# Side-chain replacements in a nanobody designed against Cmr5

The target was bacterial Cmr5, a protein associated with the CRISPR type III-B/RAMP module.

Target sequence: MTNLDFLSMKTGQAMVEGKGPVKDKENVATKGLGVLLENGPYGLMLYLQTAKSDIAKHYLKELVGLCGEKHVAIYLGKPAPSGQNLKEIAAWLRELAQELERYLFVKGLWEQSLTYARYHAKALDDGGASGASKAQEEGE

Starting nanobody (VHH, 116 residues): QVQLQESGGGLVQAGGSLRLSCAASGNLSSLGPMGWYRQAPGKEREFVAGIRGRSTSYADSVKGRFTISRDNAKNTVYLQMNSLKPEDTAVYYCAAVNRETFEPYWGQGTQVTVSS

Predicted complex (target, then binder):
Amino acid sequence: MTNLDFLSMKTGQAMVEGKGPVKDKENVATKGLGVLLENGPYGLMLYLQTAKSDIAKHYLKELVGLCGEKHVAIYLGKPAPSGQNLKEIAAWLRELAQELERYLFVKGLWEQSLTYARYHAKALDDGGASGASKAQEEGE
Amino acid sequence: QVQLQESGGGLVQAGGSLRLSCAASGNLSSLGPMGWYRQAPGKEREFVAGIRGRSTSYADSVKGRFTISRDNAKNTVYLQMNSLKPEDTAVYYCAAVNRETFEPYWGQGTQVTVSS
């Protein structure tokens, strides 16, 4: 049994609890997964930072914050940056990348978190089993 | 199953020094990175220092004052705390992670109190 799946579920939900349209949350999660798979954590960080989107900035904050969780930080051997300073986050990722095992661990954790975020956004957009419908949220 | 036991806490005047120790015992074959966290009253537990292989890392608030080290032969990690401040007052927890399962191990904590 591992706490990592639980942390990824929490992070994915926190990503979609931010501001912005649910469809945009789903789109950022889907495109972010593509960037992560093609270009790794560093590429994803750049995509999210440069997308000029409050949703993308919130996603980056949540993903970096996940790596600050206690046993994640112990495993990585260092704390995650507390802010959204691009230079600090980039330096942190470059240091992690000096050991491939750590870098791939972060990639996997972020992939799982974005996958949950996409599913949560889909459920909210559809008004399906896990969330309120759009009509319910409008207060009719 | 791994057990972690902290020692070396106590009361010290501001500007003083303490050395914390954390001894690991039990099934150590998968014992991975180790580190220190602390928790002040009313606050969440925060990262202090970590050691992974020969790589060390520190929270900004303790850089230059604290040093983490590890004696692999004794399966013990140390935290040398110099130039202590009242803000360093907390329960200090040793932590480790199983390298294969990623499950955390925590010690029971040792109190450090820095008087002004």
């Amino acid at each position: 049994m591992t706490n990592l799946d639980f942390l990824s579920m929490k992070t994915g939900q926190a990503m979609v609890e931010g501001k912005g349209p649910v469809k945009d949350k789903e789109n950022v999660a889907t495109k972010g997964l593509g960037v992560l798979l093609e270009n790794g954590p560093y590429g994803l960080m750049l995509y999210l930072q440069t997308a000029k989107s409050d949703i993308a900035k919130h996603y980056l904050k949540e993903l970096v914050g996940l790596c600050g969780e206690k046993h994640v930080a112990i495993y990585l051997g260092k704390p995650a940056p507390s802010g959204q300073n691009l230079k600090e986050i980039a330096a942190w990722l470059r240091e992690l990348a000096q050991e491939l095992e750590r870098y791939l661990f972060v990639k996997g954790l972020w992939e799982q978190s974005l996958t949950y975020a996409r599913y949560h956004a889909k459920a909210l957009d559809d008004g399906g089993a896990s969330g309120a419908s759009k009509a319910q949220e409008e207060g009719e | 199953q791994v057990q972690l036991q902290e020692s070396g806490g106590g009361l010290v005047q501001a500007g003083g020094s303490l050395r914390l120790s954390c001894a690991a015992s039990g099934n150590l074959s998968s014992l991975g990175p180790m580190g220190w966290y602390r928790q002040a009253p009313g606050k969440e537990r925060e990262f202090v220092a970590g050691i992974r292989g020969r790589s060390t890392s520190y929270a900004d608030s303790v850089k230059g004052r604290f040093t983490i080290s590890r004696d692999n032969a004794k399966n013990t990690v140390y935290l040398q705390m110099n130039s202590l401040k009242p803000e360093d007052t907390a329960v200090y927890y040793c932590a480790a992670v199983n390298r294969e399962t990623f499950e955390p191990y925590w010690g029971q904590g040792t109190q450090v109190t820095v008087s002004s």

The site comprised the target's helical residues Leu4, Lys70, His71, Ala73 to Leu76, Glu101, Arg102 and Phe105, with loop residues Gly77 to Pro79 and Glu99. The nanobody met it with all three CDRs and with framework residues Tyr37, Arg45, Phe47 and Trp106. Numbering runs sequentially along each chain and follows no antibody scheme.

All structures and outcomes here were predicted by a structural model, and none was verified by experiment. Each trial was made on, and compared with, the best design up to that point, called the current lead.

## Trial 1: S57A

Ser57, in the binder's CDR2, lay against target Lys78. With alanine in its place, the modelled interface improved. Ala57 kept the same contact, and a methyl group may suit the hydrocarbon stem of lysine better than a hydroxyl does. The replacement was carried forward.

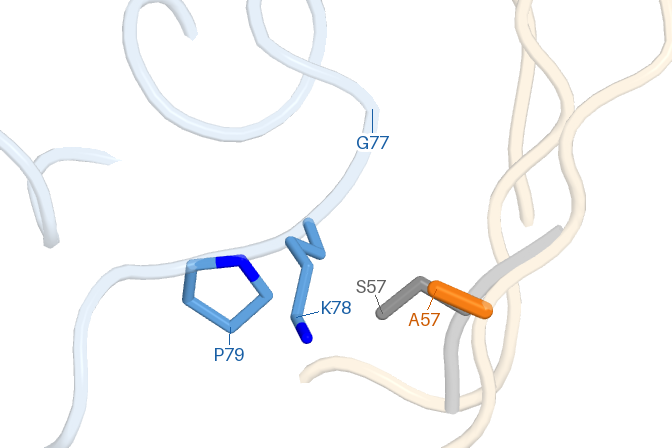
S57A beside target Gly77, Lys78 and Pro79, with the old side chain in gray, the new one in orange and target residues in blue. The close-ups each come from a single predicted structure, whose polar contacts are dashed; the text follows the consensus of the predictions, so the two can differ.

## Trial 2: P104H

Histidine replaced CDR3 Pro104, which rested on target His71. The variant was a far poorer predicted binder and was dropped. The model could not place it reliably, so its contacts were unknown, but a polar, aromatic ring may have fitted badly where an aliphatic residue had been.

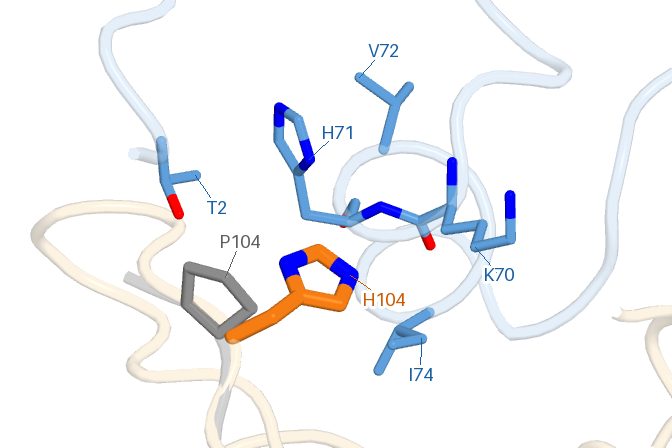
P104H laid onto the earlier design's pose, near target Lys70, His71 and Ile74.

## Trial 3: R52Y

CDR2 Arg52 formed salt bridges with target Glu99 and Glu101 and a hydrogen bond to the backbone of Tyr75. It also touched Tyr75 and the like-charged Arg102. Tyrosine here was computed to be strongly unfavorable, and the current lead stood. No dependable binding mode emerged, probably because a neutral ring could not reproduce arginine's pairing with the glutamates.

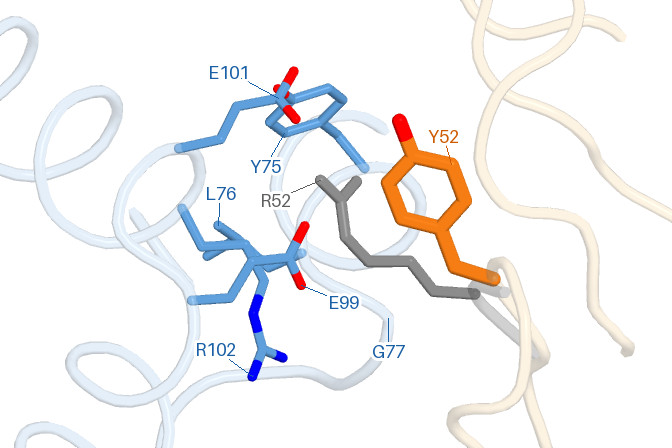
R52Y superimposed on the earlier design's pose, with target Tyr75, Glu99, Glu101 and Arg102.

## Trial 4: A95Q

Ala95, at the base of CDR3, sat against target Ile74 and was replaced by glutamine. The design came out far behind in the prediction and was discarded. Its position on the target was uncertain. Ile74 was already flanked by the binder's Tyr37, Val97 and Trp106, which likely left little room for a longer, polar side chain.

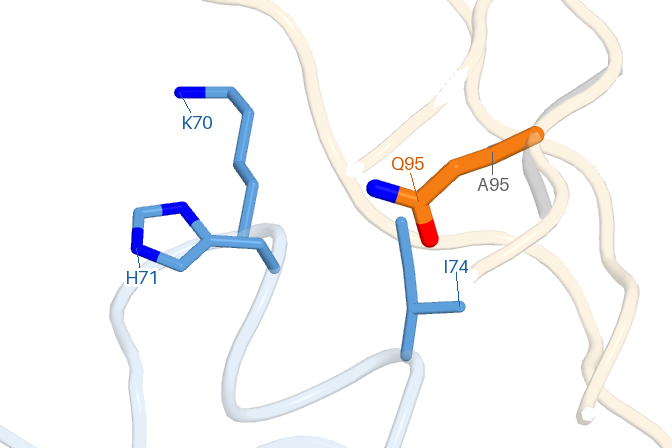
A95Q overlaid on the earlier design's pose, near target Lys70, His71 and Ile74.

## Trial 5: M34A and E103D

Neither Met34 in CDR1 nor Glu103 in CDR3 had a consistent contact with the target. Shortening both gave a better predicted binder, which became the current lead.

Ala34 grazed target Ile74, while Asp103 stayed out of contact. Elsewhere, binder Arg99 gained salt bridges to target Glu99 and Glu101, and Trp106 lost touch with Ile74. The replacements may have let CDR3 settle with its arginine toward the acidic patch, although their separate shares could not be determined.

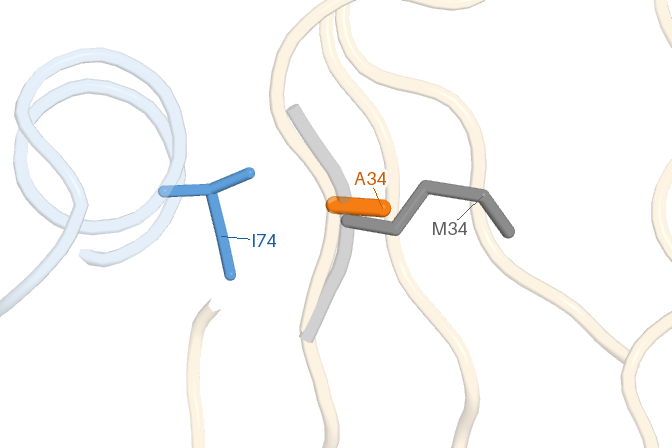
M34A shown with target Ile74.

## Trial 6: F102L and P104L

Two CDR3 residues became leucine: Phe102, which contacted target Leu4, His71, Val72, Tyr75 and Phe105, and Pro104, which contacted His71. The modelled interface improved, and both replacements were retained.

Leu102 kept the hydrophobic contacts with Leu4, Tyr75 and Phe105 and made a backbone hydrogen bond to His71. Leu104 lay against His71, and binder Trp106 regained Ile74. Exchanging two rings for flexible aliphatic side chains may have seated the loop better, but the gain belonged to the pair.

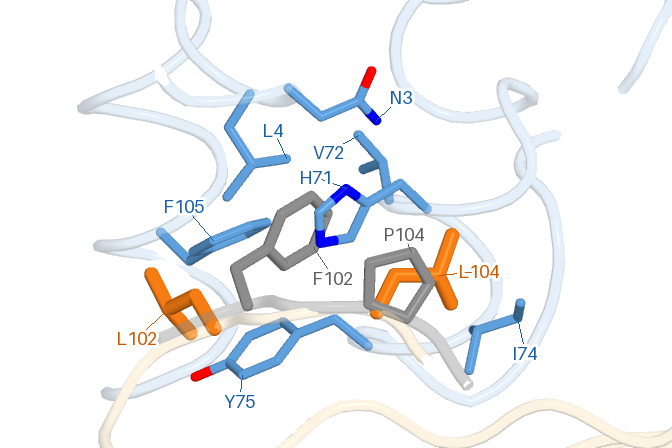
F102L and P104L among target Leu4, His71, Val72, Ile74, Tyr75 and Phe105.

## Trial 7: A34M and L102F

Two binder positions reverted to their starting residues. Ala34 had lightly brushed target Ile74, and Leu102 had touched Leu4, Tyr75 and Phe105 while hydrogen bonding to His71. The modelled interface deteriorated sharply, so the reversions were rejected.

Phe102 reached the same hydrophobic residues without the hydrogen bond, and Met34 made no regular contact. Binder Arg52 no longer leaned on Tyr75, Arg99 lost its salt bridge to target Glu99, and Trp106 left Ile74. The bulkier residues may have shifted the binder, though neither could be blamed alone.

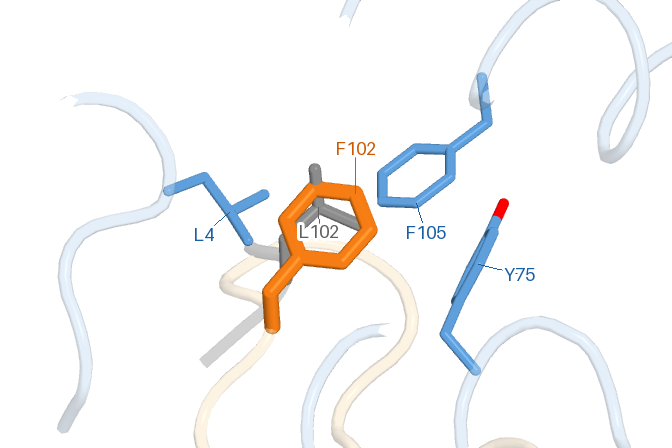
L102F with target Leu4, Tyr75 and Phe105.

## Trial 8: L102S

Serine replaced binder Leu102, the partner of target Leu4, Tyr75 and Phe105. This came out far behind in the prediction and was not kept. The backbone hydrogen bond to His71 survived, but the hydrophobic contacts disappeared, as did the salt bridge from binder Arg99 to target Glu99. Leu104 newly reached Ile74. Serine was probably too small and polar to cover the patch, and the hydrogen bond alone did not appear to suffice.

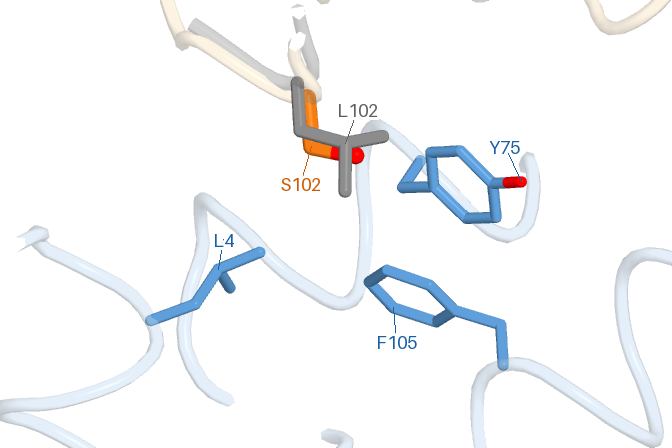
L102S facing target Leu4, Tyr75 and Phe105.

## Trial 9: E100R

CDR3 Glu100 had no lasting contact with the target, and arginine reversed its charge. The prediction was essentially unchanged, leaving the current lead in place. Arg100 also stayed clear of the target, although neighboring Arg99 added a close contact with target Glu101. Charge seemed to matter little at a position without a partner.

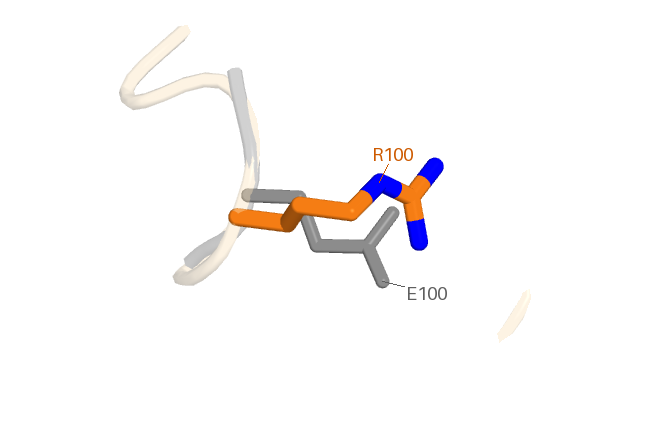
E100R, with no target residue close enough to be drawn.

## Trial 10: N98D

Asn98, another CDR3 residue without a consistent target contact, became aspartate. The replacement was computed to be about neutral and was not adopted. Asp98 likewise engaged nothing on the target, so its negative charge was presumably too remote from the acidic patch to matter.

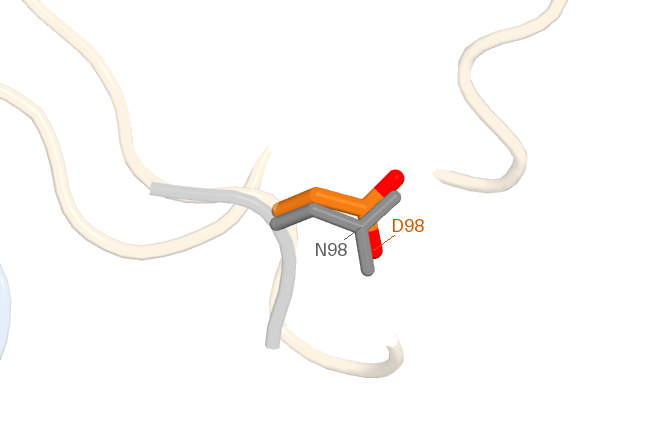
N98D, with no target residue within drawing distance.

## Trial 11: L31S and G32A

CDR1 residues Leu31 and Gly32, both clear of the target, were replaced by serine and alanine. The variant came out roughly level in the prediction, and the current lead remained. Neither new residue engaged the target. Binder Arg52 stopped leaning on Tyr75 but kept its hydrogen bond and salt bridges, which may explain the tolerance.

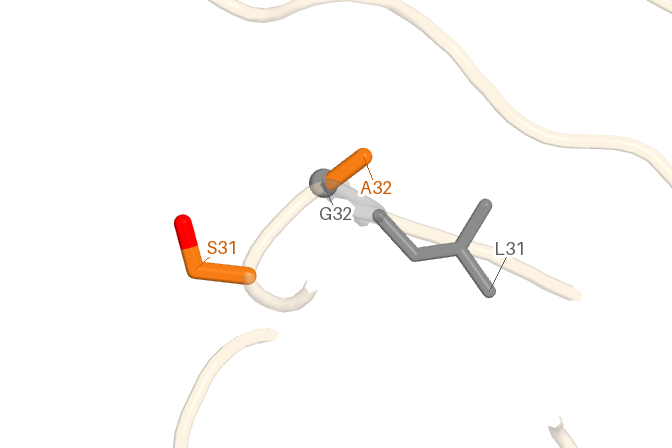
L31S and G32A, with the old binder laid onto the new pose and no target residue near enough to draw.

## Trial 12: L31S and E100R

This trial combined replacements at binder Leu31 and Glu100, neither of which held a target contact. Predicted binding barely moved, and the pair was set aside. Ser31 and Arg100 remained off the interface, consistent with the earlier trials at these positions.

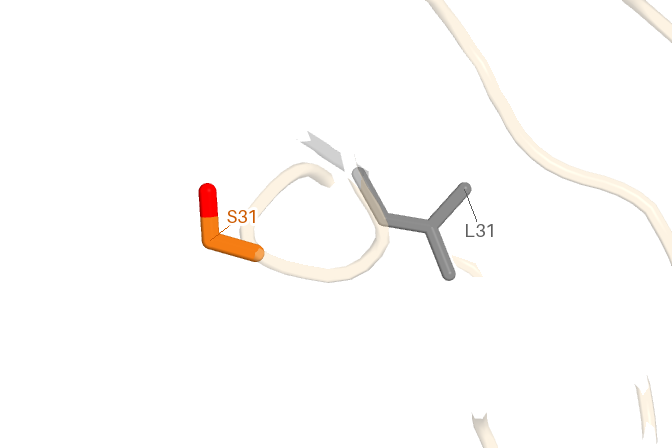
L31S, with the old binder overlaid on the new pose and no target residue in drawing range.

## Trial 13: P33E and R52Y

Glutamate replaced CDR1 Pro33, which rested on target Tyr75. Tyrosine replaced Arg52, which bonded to the Tyr75 backbone and to Glu99 and Glu101. The result was a much poorer predicted binder and was abandoned. The model found no trustworthy placement for it. R52Y alone had done the same in an earlier lead, so the effect of Glu33 could not be judged, beyond its offering no rescue.

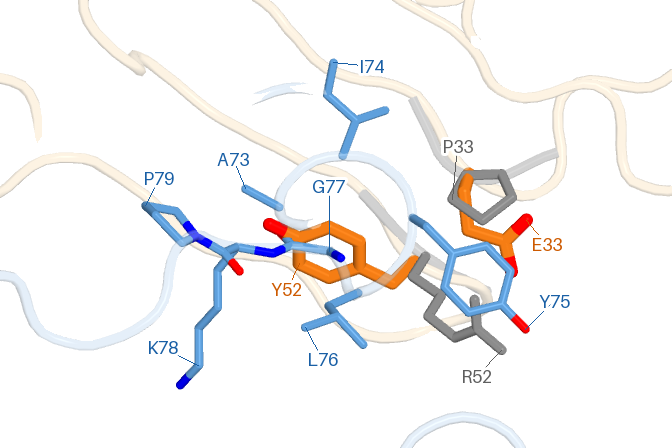
P33E and R52Y laid onto the earlier design's pose, beside target Ala73 to Pro79.

## Trial 14: P33A and G35A

Alanine was placed at two CDR1 positions: Pro33, against target Tyr75, and Gly35, which only skimmed Ile74. The modelled interface deteriorated markedly, and neither replacement was kept.

Ala33 still touched Tyr75 and Ala35 pressed on Ile74, but binder Ala95 lost Ile74 and Arg45 lost Lys70. The added methyl at 35 may have pushed the surfaces apart, or removing proline may have loosened the loop. The trial did not separate these possibilities.

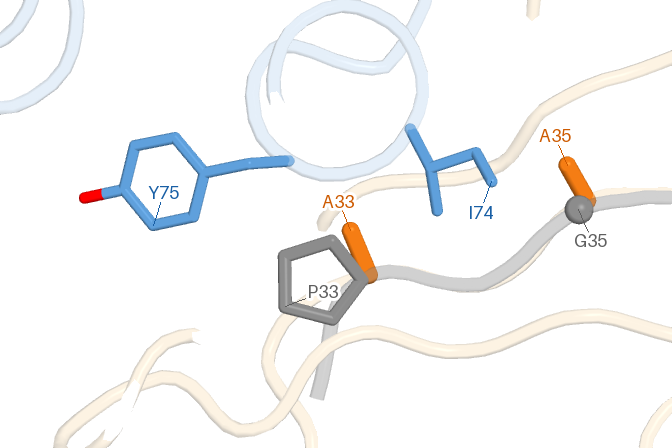
P33A and G35A next to target Ile74 and Tyr75.

## Trial 15: I51S and L102I

CDR2 Ile51, in marginal contact with target Gly77, became serine. Leu102, which met Leu4, Tyr75, Phe105 and His71, became isoleucine. The combination was computed to be highly unfavorable and was rejected.

Ser51 still grazed Gly77. Ile102 kept Leu4 and Tyr75 but lost Phe105 and the hydrogen bond to His71. Binder Leu104 gained Ile74, while Arg45 lost Lys70. Branching nearer the backbone may have spoiled the fit at 102, but serine at 51 could also have weakened the nanobody's own packing.

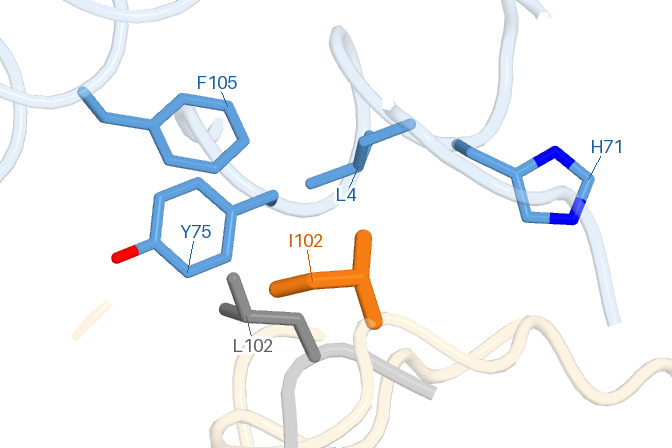
L102I with target Leu4, His71, Tyr75 and Phe105.

## Trial 16: V97A

CDR3 Val97 lay against both Ile74 and Tyr75 of the target. Trimmed to alanine, the design fell far behind in the prediction, so valine stayed. Ala97 scarcely reached either residue. Binder Leu104 gained contact with Ile74, and Leu102 lost its hydrogen bond to His71, suggesting that the loop had shifted around the vacated space.

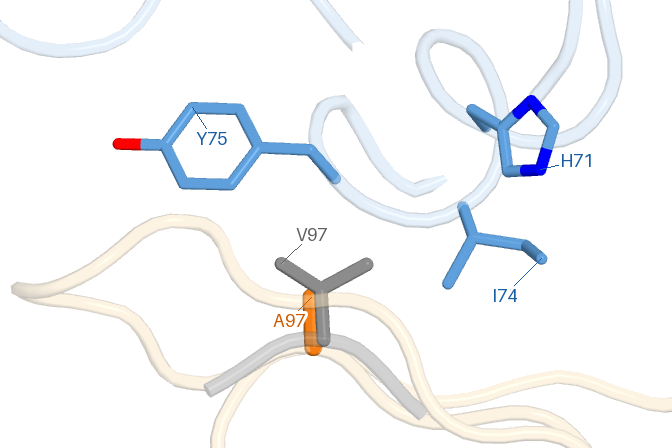
V97A near target His71, Ile74 and Tyr75.

## Trial 17: L104V

Valine replaced binder Leu104, which rested on target His71. The variant was a far poorer predicted binder and was not carried forward. Val104 touched both His71 and Ile74, but binder Arg99 lost its salt bridge to target Glu99 and Leu102 lost its hydrogen bond to His71. A shorter side chain branching next to the backbone may have repositioned CDR3 at the expense of these polar interactions.

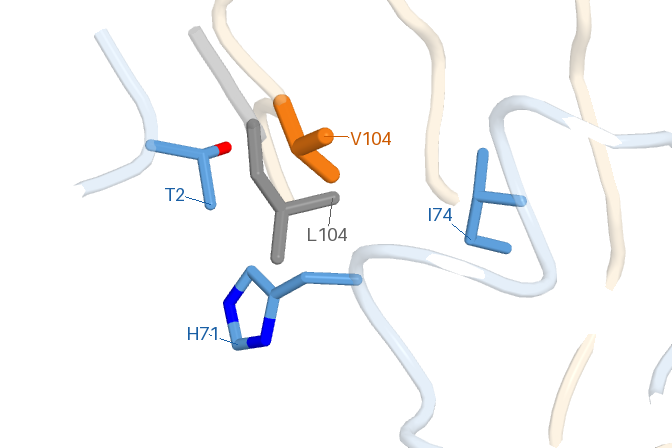
L104V with target Thr2, His71 and Ile74.

## Trial 18: G32A

CDR1 Gly32, which had no regular target contact, was replaced by alanine on its own. The modelled interface was about as good as before, and the current lead was retained. Ala32 also stayed off the target, where there was apparently room for a methyl group.

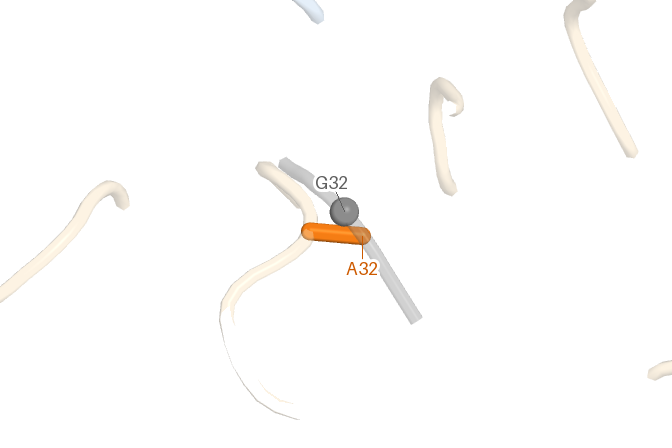
G32A, with no target residue close enough to show.

## The final design

The best design was that of trial 6, carrying M34A, S57A, F102L, E103D and P104L. It was a far better predicted binder than the starting nanobody, and its interface was modelled with confidence.

Final sequence: QVQLQESGGGLVQAGGSLRLSCAASGNLSSLGPAGWYRQAPGKEREFVAGIRGRSTAYADSVKGRFTISRDNAKNTVYLQMNSLKPEDTAVYYCAAVNRETLDLYWGQGTQVTVSS

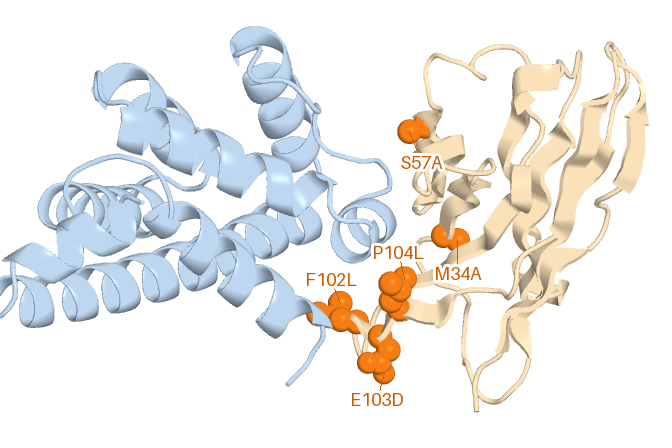
The final complex, with the target in pale blue, the binder in pale orange and side chains that differ from the start as orange spheres.

## What the predictions favored

The predictions favored a close hydrophobic fit around target Ile74 and Tyr75, with a small alanine at binder position 95 and the larger valine at 97. Pro33 and Gly35 were best left alone, though they were only implicated together. Leucine at 102 covered Leu4, Tyr75 and Phe105 and hydrogen bonded through the backbone to His71, on which leucine at 104 also rested.

At the acidic patch of target Glu99 and Glu101, the predictions favored arginine at binder position 52, joined by Arg99 in the best design. Alanine was preferred to serine at 57, against Lys78. Framework Tyr37, Arg45, Phe47 and Trp106 completed the contact with Lys70, Ile74, Lys78 and Pro79 but were never varied. Ala34 and Asp103 helped as a pair, whereas the replacements tried at 31, 32, 98 and 100 made little difference.

The predictions argued against tyrosine at 52, a long polar residue at 95, smaller side chains at 97 or 102, and histidine or valine at 104. An added contact was not enough to make a better predicted binder: every variant in which residue 104 newly touched Ile74 lost interactions elsewhere and came out far behind.